A nanobody against a helix-hairpin-helix protein

The starting nanobody laid its CDR3 along an exposed strand of a helix-hairpin-helix domain-containing protein from Gammaproteobacteria. All structures and outcomes described here were computed, and none was measured.

Target: MAAKTQVDINKADAATLALALDGVGMAKAQDIVAHREKIGEFKSLEDLEQVRGIGPATIARNRDKILILPKE

Starting design: QVQLVESGGGVVQPGRSLRLSCAASGSLSSFEYIGWYRQAPGKQRELVASIRTSSGKTNYADSVKGRFTISRDNSKNTMYLQMNSLKPEDTAVYYCYALAPDSTNLLPGLFSTYWGQGTQVTVSS

Predicted complex (target, then binder):
Amino acid sequence: MAAKTQVDINKADAATLALALDGVGMAKAQDIVAHREKIGEFKSLEDLEQVRGIGPATIARNRDKILILPKE
Amino acid sequence: QVQLVESGGGVVQPGRSLRLSCAASGSLSSFEYIGWYRQAPGKQRELVASIRTSSGKTNYADSVKGRFTISRDNSKNTMYLQMNSLKPEDTAVYYCYALAPDSTNLLPGLFSTYWGQGTQVTVSS
């Protein structure tokens, strides 16, 4: 089977997040970026629920697409 | 096509050690990140250890720091996970993985992910 495409939630810019994540448009993607820049990096998928408009269903739909990697 | 094959899993008593190997069919240096995930029954996969290939920098889950060591041998296209002081909580299927920049979209933070088949590690008394 071909490799699966995944996105690093702590590194990708808003355009890339909107491209990669189902149910996440540019506005939500910008909110994800703003959260990690102002509040701090995400450490778990559940941390994404702190972003407005992102709930358990959105996270579940995208669970296999999201990488949580340390910044650097 | 890149293939990853794990070996070295088994059943051991608490406090013992195991060394996992992951052989790649291609060059490990062509990936941006390489490492290990594990998944225990009924739990989500968790990152165990990783190497960023450009810098050699390693990262470990807090639960394994000081006990596990990730390494690589580029001449053999093989990475390793040395697991010391094993605990029952370490029981899981261990997967090696490699991340390459996505070949369709060359965007920061977007990866093509390759996974091995998994090797079972069971720590029980």

The binder's Gly109, Phe111 and Thr113 made backbone hydrogen bonds to the target's Asp8, Gln6 and Lys4, while CDR1 and CDR2 met the target's tail, from Leu69 to Glu72. Numbering is sequential along each chain, not by an antibody scheme. Throughout, edited residues are the binder's and their contact partners are the target's.

The first variant, N105M, replaced a CDR3 asparagine that grazed Leu19. It ranked about level with the start. The methionine could not be placed reliably, leaving no evidence of a useful hydrophobic contact.

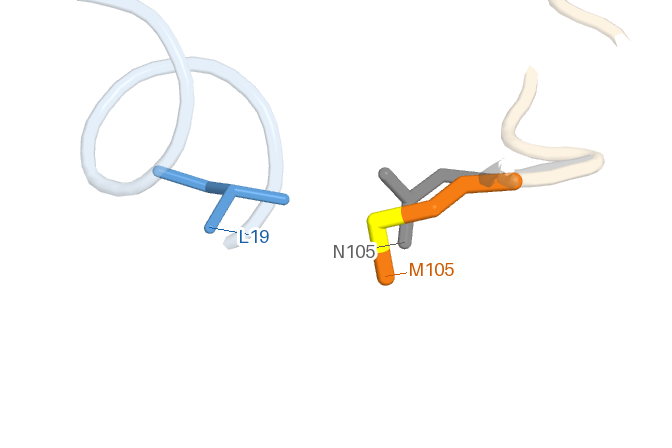
N105M near the target's Leu19, with the old side chain gray, the new one orange and target residues blue. Only one of the repeated predictions is pictured each time, with dashes for its possible hydrogen bonds; the text goes by what most predictions agree on, which may be fewer bonds.

L107N, G109S and T113F together altered the leucine against Thr16, the glycine bonded to Asp8 and the threonine bridging Lys4 and Gln6. The variant ranked worse. Its pose was uncertain, so no single edit could be blamed.

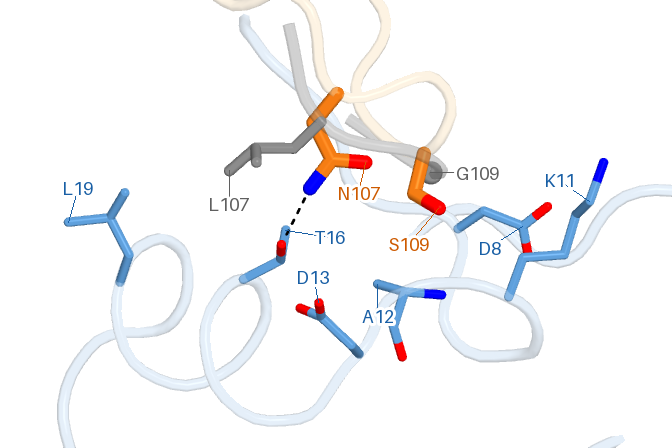
G109S and L107N near the target's Asp8, Thr16 and Leu19.

S112I enlarged a serine that brushed Ala3 and Lys4. This came out behind in the prediction, with no dependable pose. Isoleucine may have been too bulky beside the paired strands.

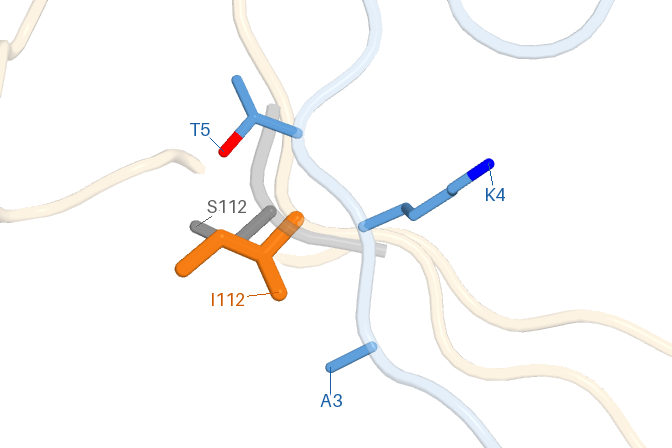
S112I beside the target's Ala3, Lys4 and Thr5.

T113Q changed only the threonine that bonded to the Lys4 backbone and to Gln6. It was inferior by the score, and its placement was unresolved. Threonine's β-branching favors an extended backbone, a bias glutamine probably failed to supply.

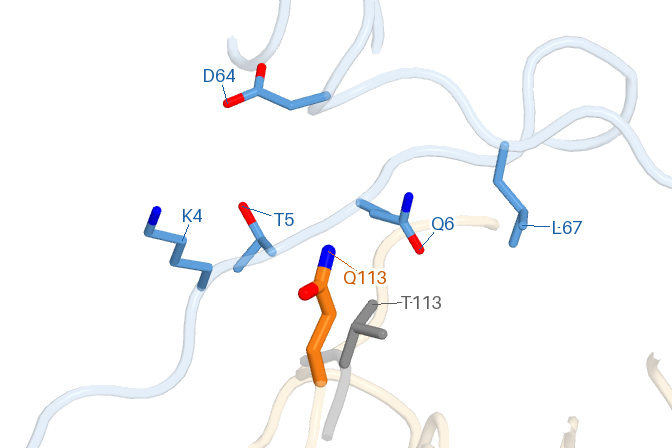
T113Q with the target's Lys4, Gln6 and Leu67.

The next variant combined P108F, G109R, F111Y and T113Q. Pro108 had skimmed Lys11, Ala12 and Thr16, Phe111 had leaned on Leu67, and Gly109, Phe111 and Thr113 had paired with the target strand. It ranked worse, without a trustworthy pose. Since T113Q had lost alone, this said little about the other edits.

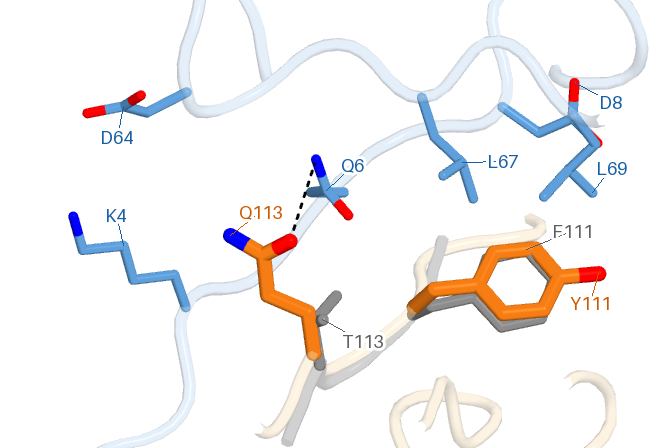
F111Y and T113Q near the target's Gln6, Asp8 and Leu67.

R52K shortened a CDR2 arginine that rested against Glu72 and near the like-charged Lys11. The ranking hardly moved. Lysine gave up the Glu72 contact and stayed near Lys11, so any repulsion presumably remained.

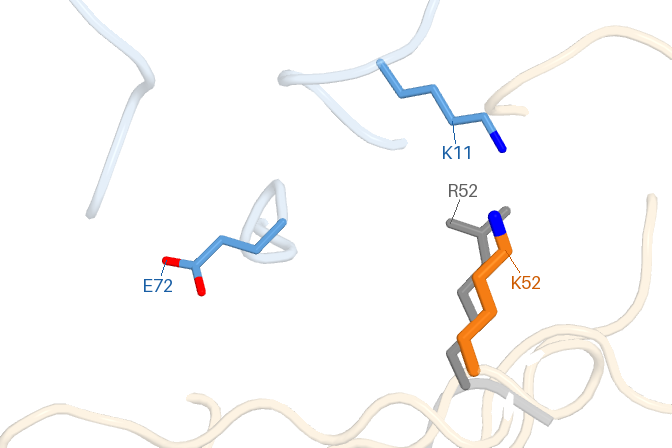
R52K with the target's Lys11 and Glu72.

N59V, D102T and P108W replaced an asparagine against Pro70, an aspartate hydrogen-bonded to Thr5 and the lightly engaged proline. The combination came out behind. No clear pose emerged to explain why.

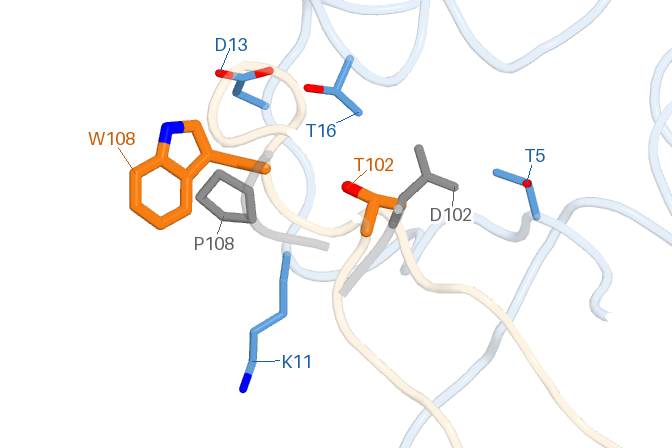
P108W and D102T near the target's Thr5, Lys11 and Asp13.

L110W, S112T and Y114R changed the leucine nestled among Thr5, Val7 and Thr16, the serine near Ala3 and Lys4, and the tyrosine against Ala3. This was inferior by the score. The pose was unreliable, though tryptophan might plausibly have overfilled the leucine's niche.

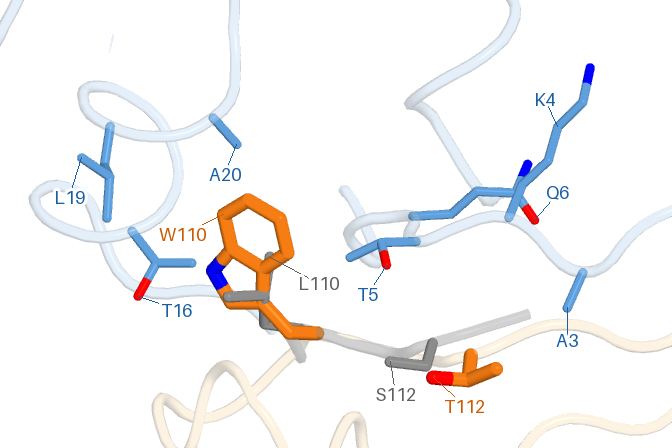
L110W and S112T near the target's Ala3, Thr5 and Thr16.

F111Y, tried alone, added a hydroxyl to the residue that paired with Gln6 and leaned on Leu67. It ranked better and became the running best. Both contacts persisted, so they did not explain the gain, although a hydroxyl could suit the charged residues nearby.

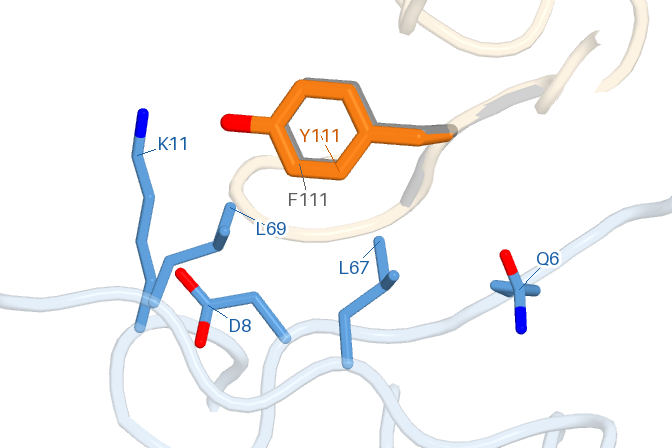
F111Y among the target's Gln6, Asp8, Lys11, Leu67 and Leu69.

On that background, D102P, S112T and T113V changed the aspartate bonded to Thr5, the serine beside Ala3 and Lys4, and the threonine bonded to Lys4 and Gln6. The variant came out ahead, and all three edits were kept. Pro102 made no lasting contact, Thr112 stayed peripheral, and Val113 kept the Lys4 backbone bond while touching Gln6 without a hydrogen bond. The binder's Tyr37 gained a bond to the target's Ile68 backbone, and its Leu107 and Pro108 reached Leu19 and Asp13, though Tyr111 left Leu67. Credit could not be divided, but valine's tolerance suggested that branching mattered more than a hydroxyl at 113.

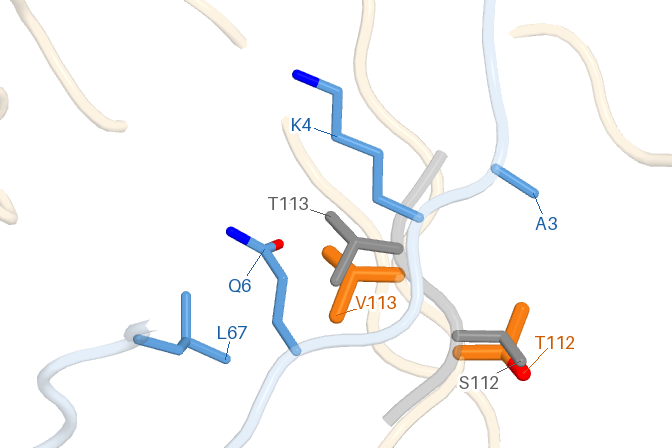
T113V and S112T beside the target's Ala3, Lys4 and Gln6.

Y33F, S50A and P108F altered a tyrosine now hydrogen-bonded to Glu72, a serine grazing Pro70 and the proline against Asp13. The result ranked far worse, with no credible pose. Either the lost hydroxyls or a looser CDR3 turn could have contributed.

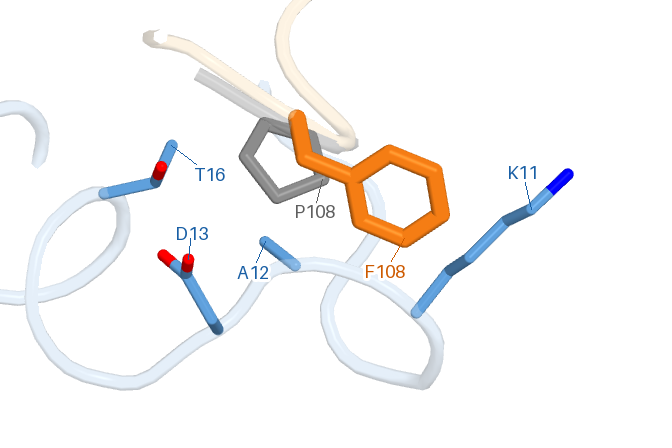
P108F near the target's Lys11, Ala12, Asp13 and Thr16.

T58I replaced a CDR2 threonine with no persistent target contact. The prediction was essentially unchanged. Isoleucine found no partner either, and was not retained.

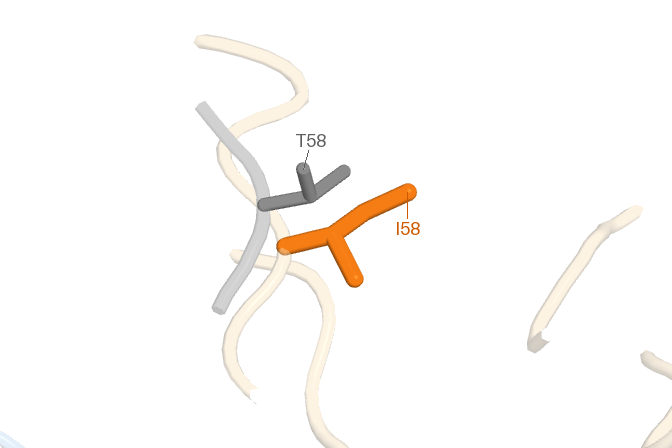
T58I, with no target residue close enough to be drawn.

L99A trimmed a CDR3 leucine that pressed against Leu67. It was far superior by the score and became the running best. Alanine only brushed Leu67, while the binder's Tyr111 gained contact with both Leu67 and Leu69, and its Leu107 and Pro108 eased away from Leu19 and Asp13. The leucine had probably been crowding the tyrosine off this hydrophobic patch.

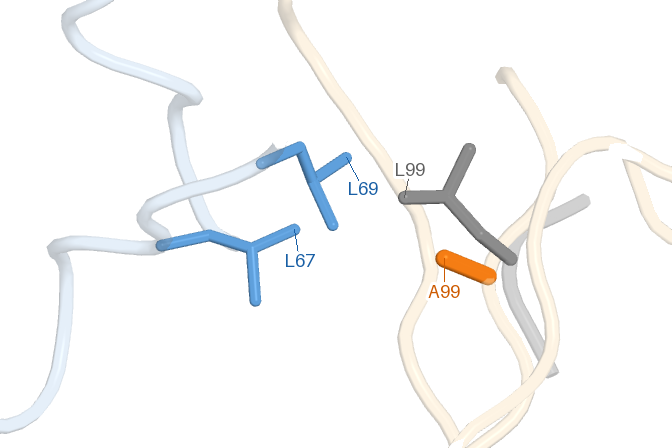
L99A beside the target's Leu67 and Leu69.

E32Q, R52K, L107M and Y114V changed the glutamate salt-bridged to Lys11 and the residues against Glu72, Thr16 and Ala3, respectively. The variant ranked worse. Lys52 formed a salt bridge with Glu72 and Met107 added Leu19, but Gln32 and Val114 scarcely reached their partners. Those losses may have outweighed the gains.

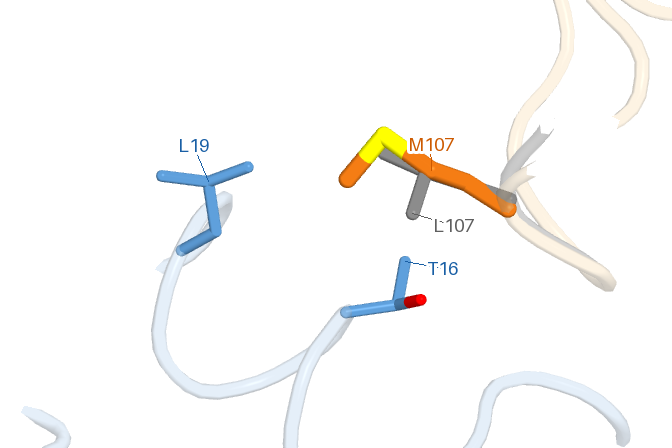
L107M with the target's Thr16 and Leu19.

Y33M, P108G and G109F replaced the tyrosine against Leu69 and Pro70, the proline skimming Ala12, Asp13 and Thr16, and the glycine paired with Asp8. This came out far behind. Met33 kept its contacts, Gly108 stayed marginal, and Phe109 kept the backbone bond while pressing on Lys11 and Ala12. The target's Lys11, however, lost its bonds to the binder's Glu32 and Tyr111 and lay near the binder's Arg52, suggesting that the new ring had displaced it.

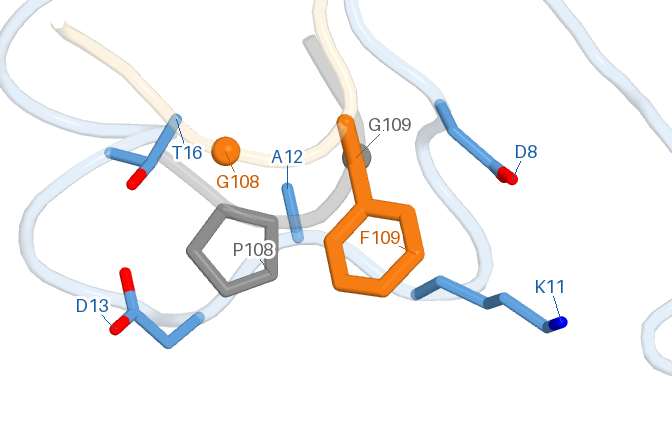
G109F and P108G near the target's Asp8, Lys11 and Ala12.

P108S, Y111D and T112L changed the same proline, the threonine near Ala3 and Lys4, and the tyrosine that covered Asp8, Leu67 and Leu69 and bonded to Lys11. It was far inferior by the score. Ser108 touched only lightly and Leu112 met Ala3. Asp111 kept the Gln6 backbone bond but abandoned the leucines and put negative charge beside Asp8, the likeliest cause.

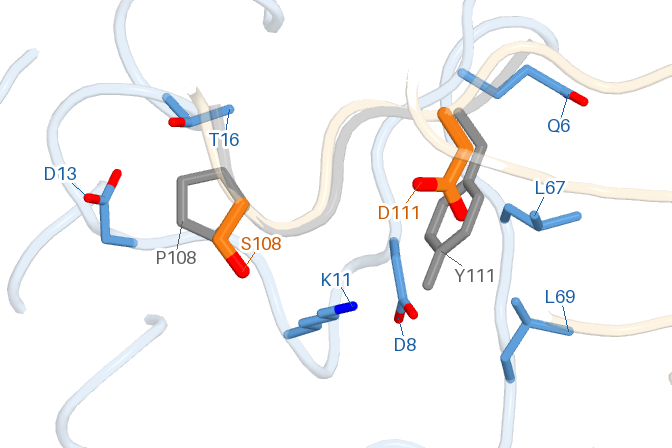
Y111D and P108S near the target's Asp8, Lys11, Leu67 and Leu69.

K57R, T104W, N105T and L106S changed a lysine salt-bridged to Glu72 and three CDR3 residues with no stable contacts. The variant ranked better, and all four edits were carried forward. Arg57 kept the bridge, Trp104 settled against Thr5, and Thr105 and Ser106 stayed free. The binder's Leu110 took over the Thr16 contact from Leu107. The tryptophan's added surface may have helped, but it was not tested alone.

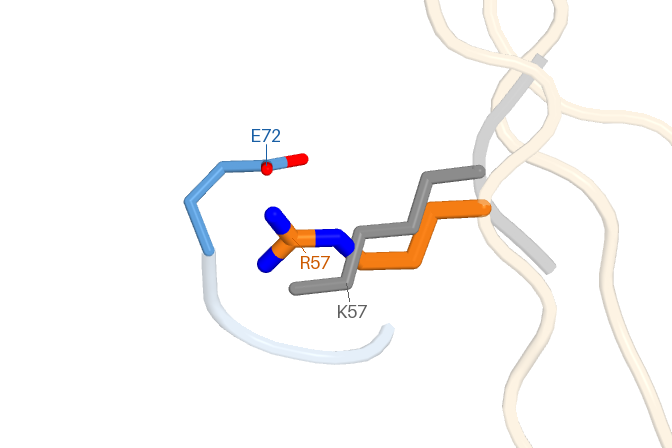
K57R with the target's Glu72.

L107Y, G109L, L110H and Y111R replaced the leucine skimming Thr16 and Leu19, the glycine paired with Asp8, the leucine against Val7 and Thr16, and the tyrosine over Leu67 and Leu69. This came out far behind. Tyr107 made no lasting contact, Leu109 lost the backbone bond, and His110 shifted to Thr5. Arg111 gained a salt bridge with Asp8 but left Leu67 and sat near the like-charged Lys11. The new bridge apparently could not offset the weakened strand pairing and hydrophobic contact.

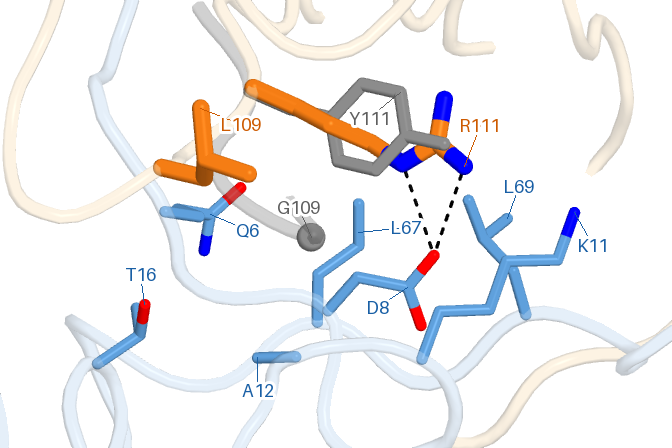
Y111R and G109L near the target's Asp8, Lys11 and Leu67.

The best design overall carried K57R, L99A, D102P, T104W, N105T, L106S, F111Y, S112T and T113V. It ranked far better than the start, with a confidently predicted interface.

Final design: QVQLVESGGGVVQPGRSLRLSCAASGSLSSFEYIGWYRQAPGKQRELVASIRTSSGRTNYADSVKGRFTISRDNSKNTMYLQMNSLKPEDTAVYYCYAAAPPSWTSLPGLYTVYWGQGTQVTVSS

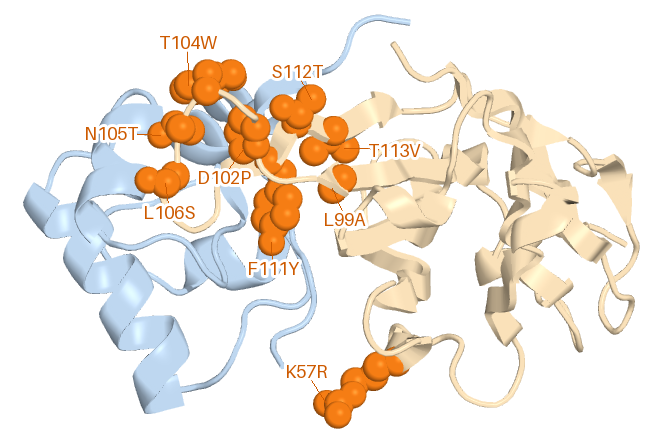
The final complex, with the target pale blue, the binder pale orange and side chains that differ from the start as orange spheres.

The predictions favored a binder that paired its CDR3 backbone with the target's Lys4, Gln6 and Asp8 and covered Leu67 and Leu69. The firmest evidence, from single edits, supported tyrosine at binder position 111, which could both cover those leucines and bond to Lys11, and a small residue at 99 to leave it room. Position 113 appeared to suit a β-branched side chain, while isoleucine at 112 fared poorly.

Less directly, the predictions favored keeping the binder's Pro108 and Gly109 at the turn, Leu110 against Val7 and Thr16, aromatics at 33, 104 and 114, Glu32 opposite Lys11, and basic residues at 52 and 57 facing Glu72. Bulk at 109 and charge of either sign at 111 appeared only in losing combinations, making them the first things to avoid.